The target is a fimbrial protein from Comamonas thiooxydans: MPTCKLNTPLVPVSLDSISASDLMDNGKGPWKDFSLSLACAGGDIGTSTRMFVVFSDAQNPANRSTTLSLSEDSVAKNVGIEIQRENEELVSFGPESGEVNQWMVGEFGNEPVNIKLKARYTWTSLVQEPTPGSANADATFVISYK

The starting antibody Fv, numbered sequentially along each chain: VH: DVQLQESGPSLVKPSQTLSLTCSVTGDSYSNLDISWIRKFPGNRLEYMGYVESSGKTYYNPSLKSRISITRDTSKNQYYLDLNSVTTEDTATYYCANWSLRYWGQGTLVTVSA VL: DIVLTQSPATLSVTPGNSVSLSCRASQSLSRKVHWYQQKSHESPRLLIKFLNTLHSGIPSRFSGSGSGTDFTLSINSVETEDFGMYFCQQSEQLPLTFGGGTKLEIK

The two are predicted to dock like this:
Amino acid sequence: MPTCKLNTPLVPVSLDSISASDLMDNGKGPWKDFSLSLACAGGDIGTSTRMFVVFSDAQNPANRSTTLSLSEDSVAKNVGIEIQRENEELVSFGPESGEVNQWMVGEFGNEPVNIKLKARYTWTSLVQEPTPGSANADATFVISYK
Amino acid sequence: DVQLQESGPSLVKPSQTLSLTCSVTGDSYSNLDISWIRKFPGNRLEYMGYVESSGKTYYNPSLKSRISITRDTSKNQYYLDLNSVTTEDTATYYCANWSLRYWGQGTLVTVSA
Amino acid sequence: DIVLTQSPATLSVTPGNSVSLSCRASQSLSRKVHWYQQKSHESPRLLIKFLNTLHSGIPSRFSGSGSGTDFTLSINSVETEDFGMYFCQQSEQLPLTFGGGTKLEIK
């Protein structure tokens, strides 16, 4: 059965800066493309398996929403981050164990896998202003196979 | 940048369901949070509710269980359903983004026998 | 719901003169008061956000002020393009609510 690992231990994503005023006007920041590049091996020739991925909020592991929490050292308030899958659905965060909020990426064998994603800032409360400052976040992900 | 446009019937009979579509175009800000607002004769504006990019909704309590706001992410379209309409639901209906910055041009819906 | 009451309902002015439009809230608000303009057959257009912040592209002859329950939109030296409806709106709590509007018309 093939397995995959990330080509780098970390995938940094740099979102374009947006002012609090522009975020309030638009509700969202612009999308920024990124991807997870995985090297896969250990499968028999001509076989494939199904890959599933779940993202977990590193700052708030209980988070099951579509809004990634900002890191503890971030200054901005009432701002979060959304991640979108290639099918245009938002990632819902889940636990690192179990199957809650995982999604099927596709089938794979020994060939590389590239999971295409997008990220953006989001205003989180229509009745509370976003405040300016650094807005950084961390997510972990777990790959599982079936 | 972002453009919104309402579509649907201009005439609905009492007791029927009013159904409208908001079509959204624009590239950098796809999958938005969308609000519906209506303007009555006499220029009174009423905020009806929203659907978030997550699918989560808010409805104005004044509309109680008559309102449903839904979306189809693949079509970048958002839908308003208002059940059991009366002549008092005659208004111009607008879709807008969550913060009410970008508005559609509005569509007049008349409720009449 | 927070009720916003605008006065006067209609305001007639000669271009070049200055005017003030009133918005009174049924309860005290913070700076989450916004002002919109709507001309005939057009959609509402944001003028002032968060009490006194001019929205991008809006002429500096528009300004907002107020506190507590009393808020004002001021237009210094009204131009012919300024005639139309004006609405205040609050985002202090859901549901969002609008004032009843003031019609600004040529005298």

All structures and outcomes here are computed predictions, not experimental measurements.

What do heavy S99L and light L96H do? In CDR-H3, S99 hydrogen-bonds to the backbone of target M24 and D25 and lies against W123. Light L96 contacts target L126.

Result: The design scores below the starting baseline. L99 rests on M24 and W123 but cannot make serine's hydrogen bonds, and H96 has no stable contact. Either loss could be responsible.

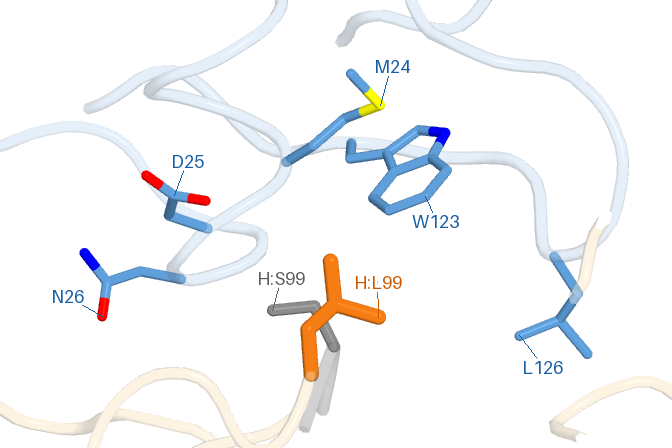
Heavy S99L near target M24, D25 and W123, with the old side chain gray, the new one orange and the target blue. Each close-up shows one of several predicted models, with close polar atoms joined by dashes; the text goes by what most predictions agree on, which may be fewer bonds.

How do heavy S54R and light F50T fare? S54, in CDR-H2, touches target T66, while F50, in CDR-L2, lies against target M24 and E129.

Result: Predicted binding is essentially unchanged, and the baseline stays. R54 still touches T66, and T50 only grazes its partners. New contacts from heavy S30 and N31 may offset the missing ring.

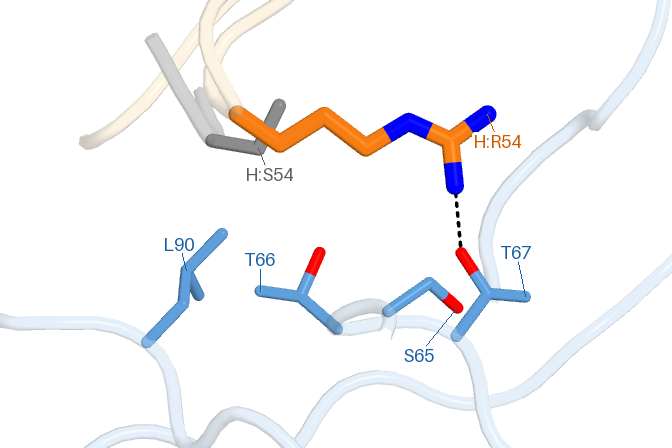
Heavy S54R beside target S65, T66, T67 and L90.

What about heavy R101V with light L94F? R101, in CDR-H3, rests against target D25, and L94, in CDR-L3, brushes target L126 and V127.

Result: The pair is predicted to impair binding severely. V101 still touches D25, but F94 makes no lasting contact. Removing a positive charge beside the acidic D25 is a plausible cause, though the ring may also fit poorly.

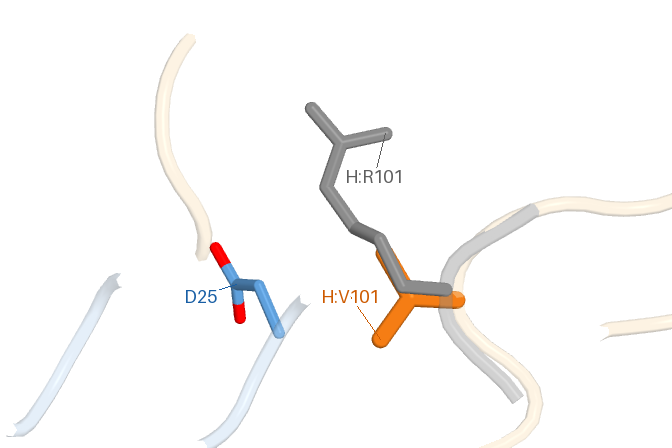
Heavy R101V next to target D25.

What follows from heavy N97R and light L96Y? N97, in CDR-H3, hydrogen-bonds to the backbone of target D25, and L96 touches target L126.

Result: This design scores below the baseline. R97 keeps its bond and adds one to target N26, while Y96 bonds to the L126 backbone. However, light K49 loses its salt bridge to D25, and heavy S99 and Y102 lose bonds to D25 and N26. The larger residues may disturb the polar network on this target helix.

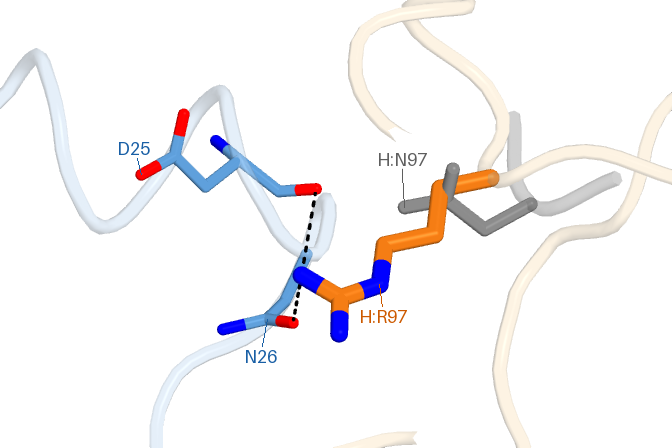
Heavy N97R with target D25 and N26.

How do heavy S53Y and light K32Q compare? S53, in CDR-H2, hydrogen-bonds to target K28 and E82. K32, in CDR-L1, lies against target V127 and bonds to its backbone.

Result: The design scores level with the baseline and is not kept. Y53 instead bonds to the target E88 backbone and leans on L90, apparently an even trade. Q32 preserves the V127 bond, which needs no charge.

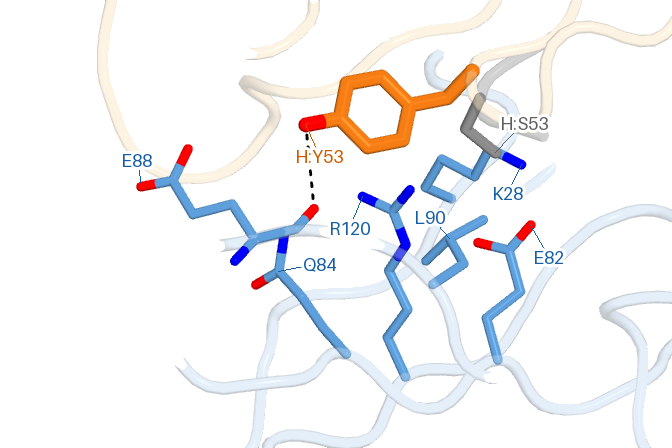
Heavy S53Y among target K28, E82, E88 and L90.

What happens with heavy S30T and S99P? S30, in CDR-H1, hydrogen-bonds to target W31 and R120, and S99 to the backbone of target M24 and D25.

Result: No clear change in binding is predicted, so the baseline stands. T30 retains serine's bonds, while P99 gives up its own and sits against M24 and W123. The bonds at 99 may be dispensable here, or threonine may compensate.

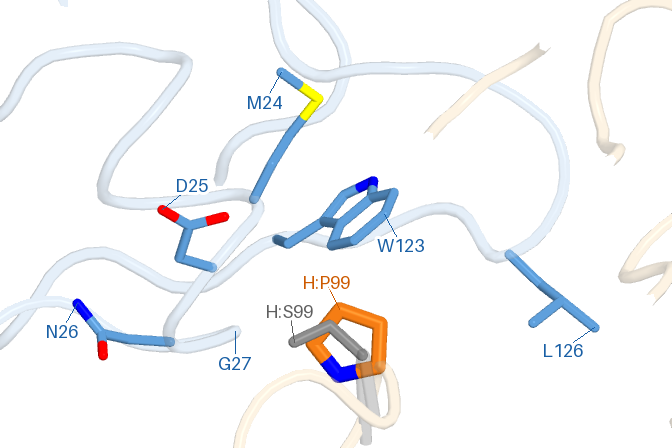
Heavy S99P near target M24, D25 and W123.

What do heavy S28G and W98K bring? S28, in CDR-H1, skims target G29, P30 and W31. W98, in CDR-H3, covers target W123, S125 and L126.

Result: They are predicted to improve binding, and this design becomes the baseline. G28 bonds to W31 through its backbone, and K98 contacts L126. Heavy Y29 loses contacts, while heavy S30 gains target Q84 and heavy N31 gains E88 and L90. Glycine's flexibility may help the loop settle, but similar gains accompanied S54R and F50T without benefit, so the explanation is incomplete.

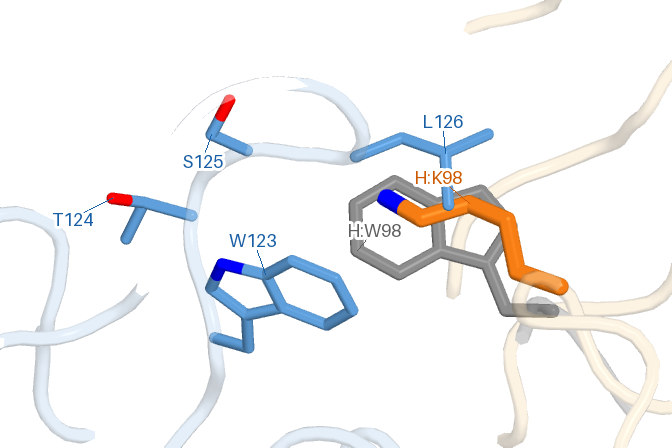
Heavy W98K alongside target W123, S125 and L126.

How does heavy S30T do alongside heavy E52L? S30 now hydrogen-bonds to target W31, Q84 and R120. E52, in CDR-H2, has no stable target contact.

Result: The design scores above the baseline and replaces it. T30 loses the W31 bond, keeps the others and rests on target E88. L52 has no steady partner, but light L94 settles against target L126. Threonine's extra methyl or the removal of glutamate's charge could explain the gain.

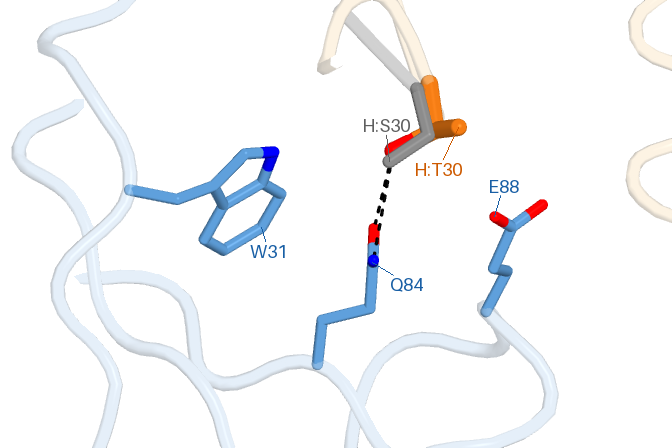
Heavy S30T with target W31, Q84 and E88.

What is the effect of heavy N31S and light S91G? N31 hydrogen-bonds to target Q84 and the E88 backbone, touches L90 and binds R120 through its own backbone. S91, in CDR-L3, grazes target L126 and V127.

Result: The design falls far below the baseline. S31 retains only the R120 bond, and G91 just brushes V127. Serine is probably too short to span the site as asparagine's amide does, although glycine might also loosen CDR-L3.

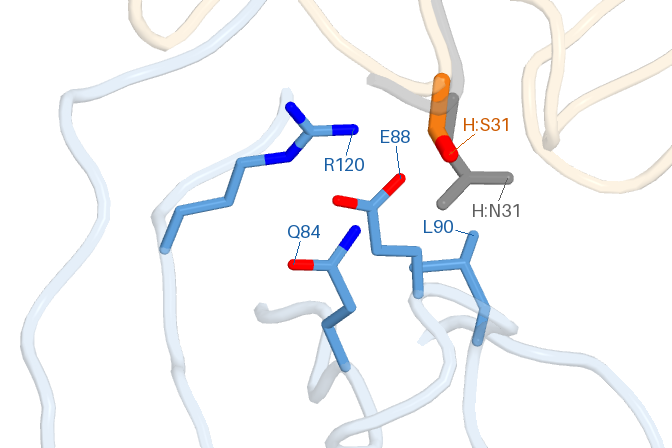
Heavy N31S facing target Q84, E88, L90 and R120.

What comes of heavy K56N and light H55V? K56, in CDR-H2, has no steady target partner, and H55, in CDR-L2, only skims target D25.

Result: The design scores about the same as the baseline, which is retained. Neither new residue holds a contact, suggesting that both positions are peripheral.

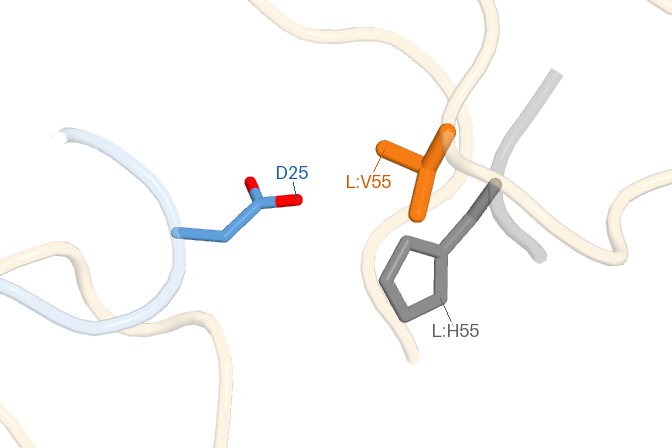
Heavy-chain partner light H55V near target D25.

How about heavy S99N with light H55L? S99 bonds to the backbone of target M24 and D25, with H55 at the edge of D25.

Result: These replacements are predicted to impair binding. N99 keeps the M24 bond and touches target W123 but loses D25, and L55 has no stable contact. Since valine at light 55 appeared tolerated, asparagine's fit against the helix is the likelier problem.

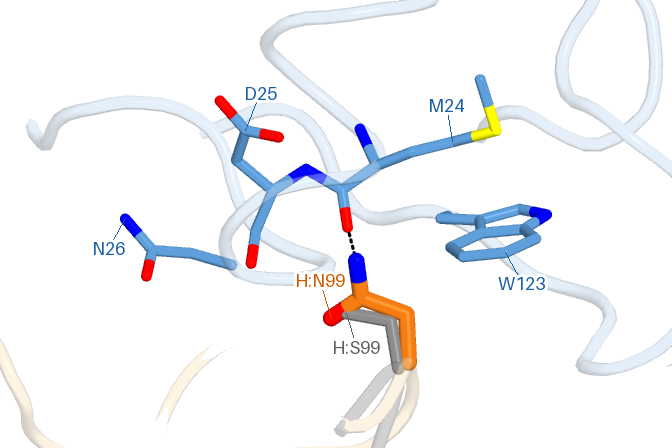
Heavy S99N beside target M24, D25, N26 and W123.

What do heavy D33N and light L94H change? D33, in CDR-H1, forms a salt bridge with target K28, and L94 lies against target L126.

Result: The design scores far below the baseline, and its pose is too uncertain for contacts to be read. Neutral asparagine cannot form the salt bridge, and histidine is a more polar partner for L126. Either could matter.

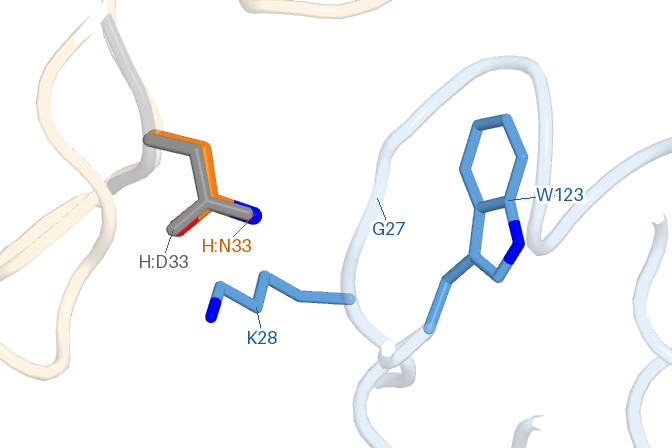
Heavy D33N, laid onto the baseline's pose, with target G27, K28 and W123.

Where do heavy N97T and light Q93F lead? N97 bonds to the target D25 backbone, while Q93, in CDR-L3, brushes target V127.

Result: The model predicts impaired binding. T97 hardly reaches D25, F93 finds no lasting partner, and CDR-H1 loses several hydrogen bonds. Threonine may be too short to replace the amide.

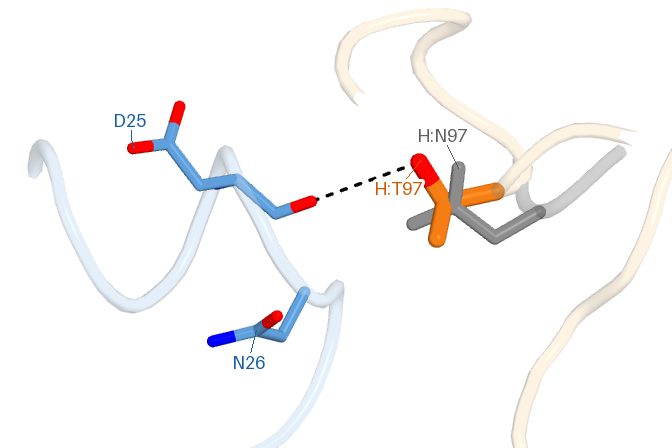
Heavy N97T near target D25 and N26.

How does heavy S99P fare with light E92Y? S99 bonds to the backbone of target M24 and D25, and E92, in CDR-L3, grazes target V127.

Result: The pair scores below the baseline. P99 touches only target W123, and Y92 still just skims V127. Proline was tolerated with S30T earlier, so the cost may come from tyrosine or from serine's bonds mattering more in this background.

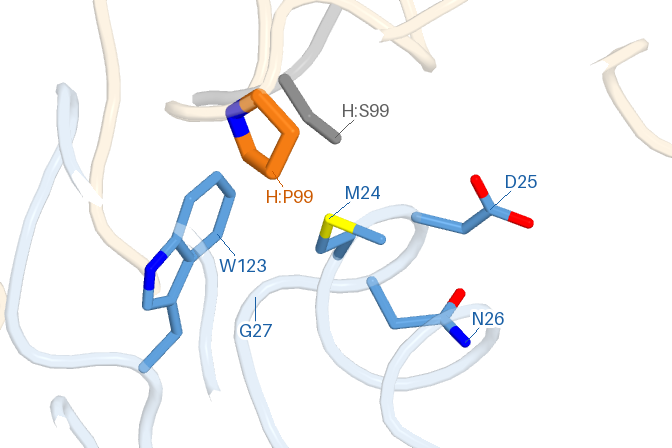
Heavy S99P with target M24, D25, N26 and W123.

What happens with heavy Y50P and light L51A? Y50, in CDR-H2, lies against target L126, and L51, in CDR-L2, has no steady target contact.

Result: Binding is predicted to improve, making this the new baseline. P50 only brushes L126, and A51 remains without a partner. Light L96 loses L126, but heavy L52 now meets it and light L94 extends to target V127. Removing the ring may let these leucines fit more closely, though alanine could contribute too.

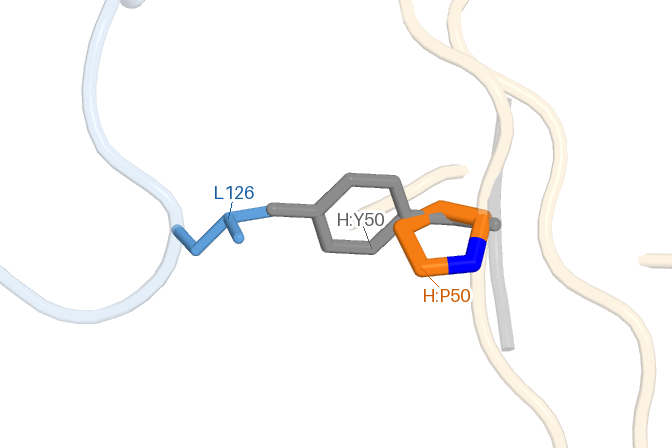
Heavy Y50P beside target L126.

This design is the best overall and scores far above the start, with a confidently predicted interface. It carries heavy S28G, S30T, Y50P, E52L and W98K, plus light L51A: VH: DVQLQESGPSLVKPSQTLSLTCSVTGDGYTNLDISWIRKFPGNRLEYMGPVLSSGKTYYNPSLKSRISITRDTSKNQYYLDLNSVTTEDTATYYCANKSLRYWGQGTLVTVSA VL: DIVLTQSPATLSVTPGNSVSLSCRASQSLSRKVHWYQQKSHESPRLLIKFANTLHSGIPSRFSGSGSGTDFTLSINSVETEDFGMYFCQQSEQLPLTFGGGTKLEIK

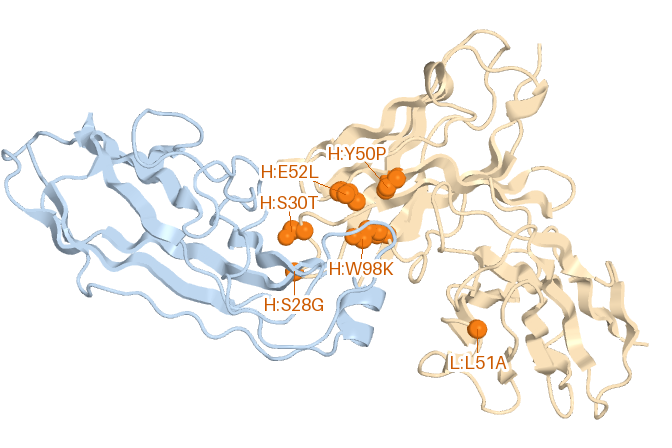
The final complex, with the target pale blue, the binder pale orange and the changed side chains as orange spheres.

The predictions favor polar, well-sized partners for much of this target, although paired replacements leave individual credit uncertain. In CDR-H1, they favor glycine at heavy 28, threonine at 30 and asparagine at 31 against target W31, Q84, E88 and R120, with aspartate at 33 opposite target K28. The helix around target D25 suits positive heavy R101 and light K49, together with hydrogen bonds from heavy N97, S99 and Y102.

Target L126 and V127 suit aliphatic side chains at heavy 52 and light 94, with a compact residue at heavy 50. Nearby, heavy K98 ends up bonding to the backbone of target W123 and S125. Heavy 54 and 56 and light 55 appear more permissive. The predictions argue against shortening heavy N31, removing the charge at heavy 33 or 101, resizing heavy 97, enlarging heavy 99, or placing aromatic rings in CDR-L3.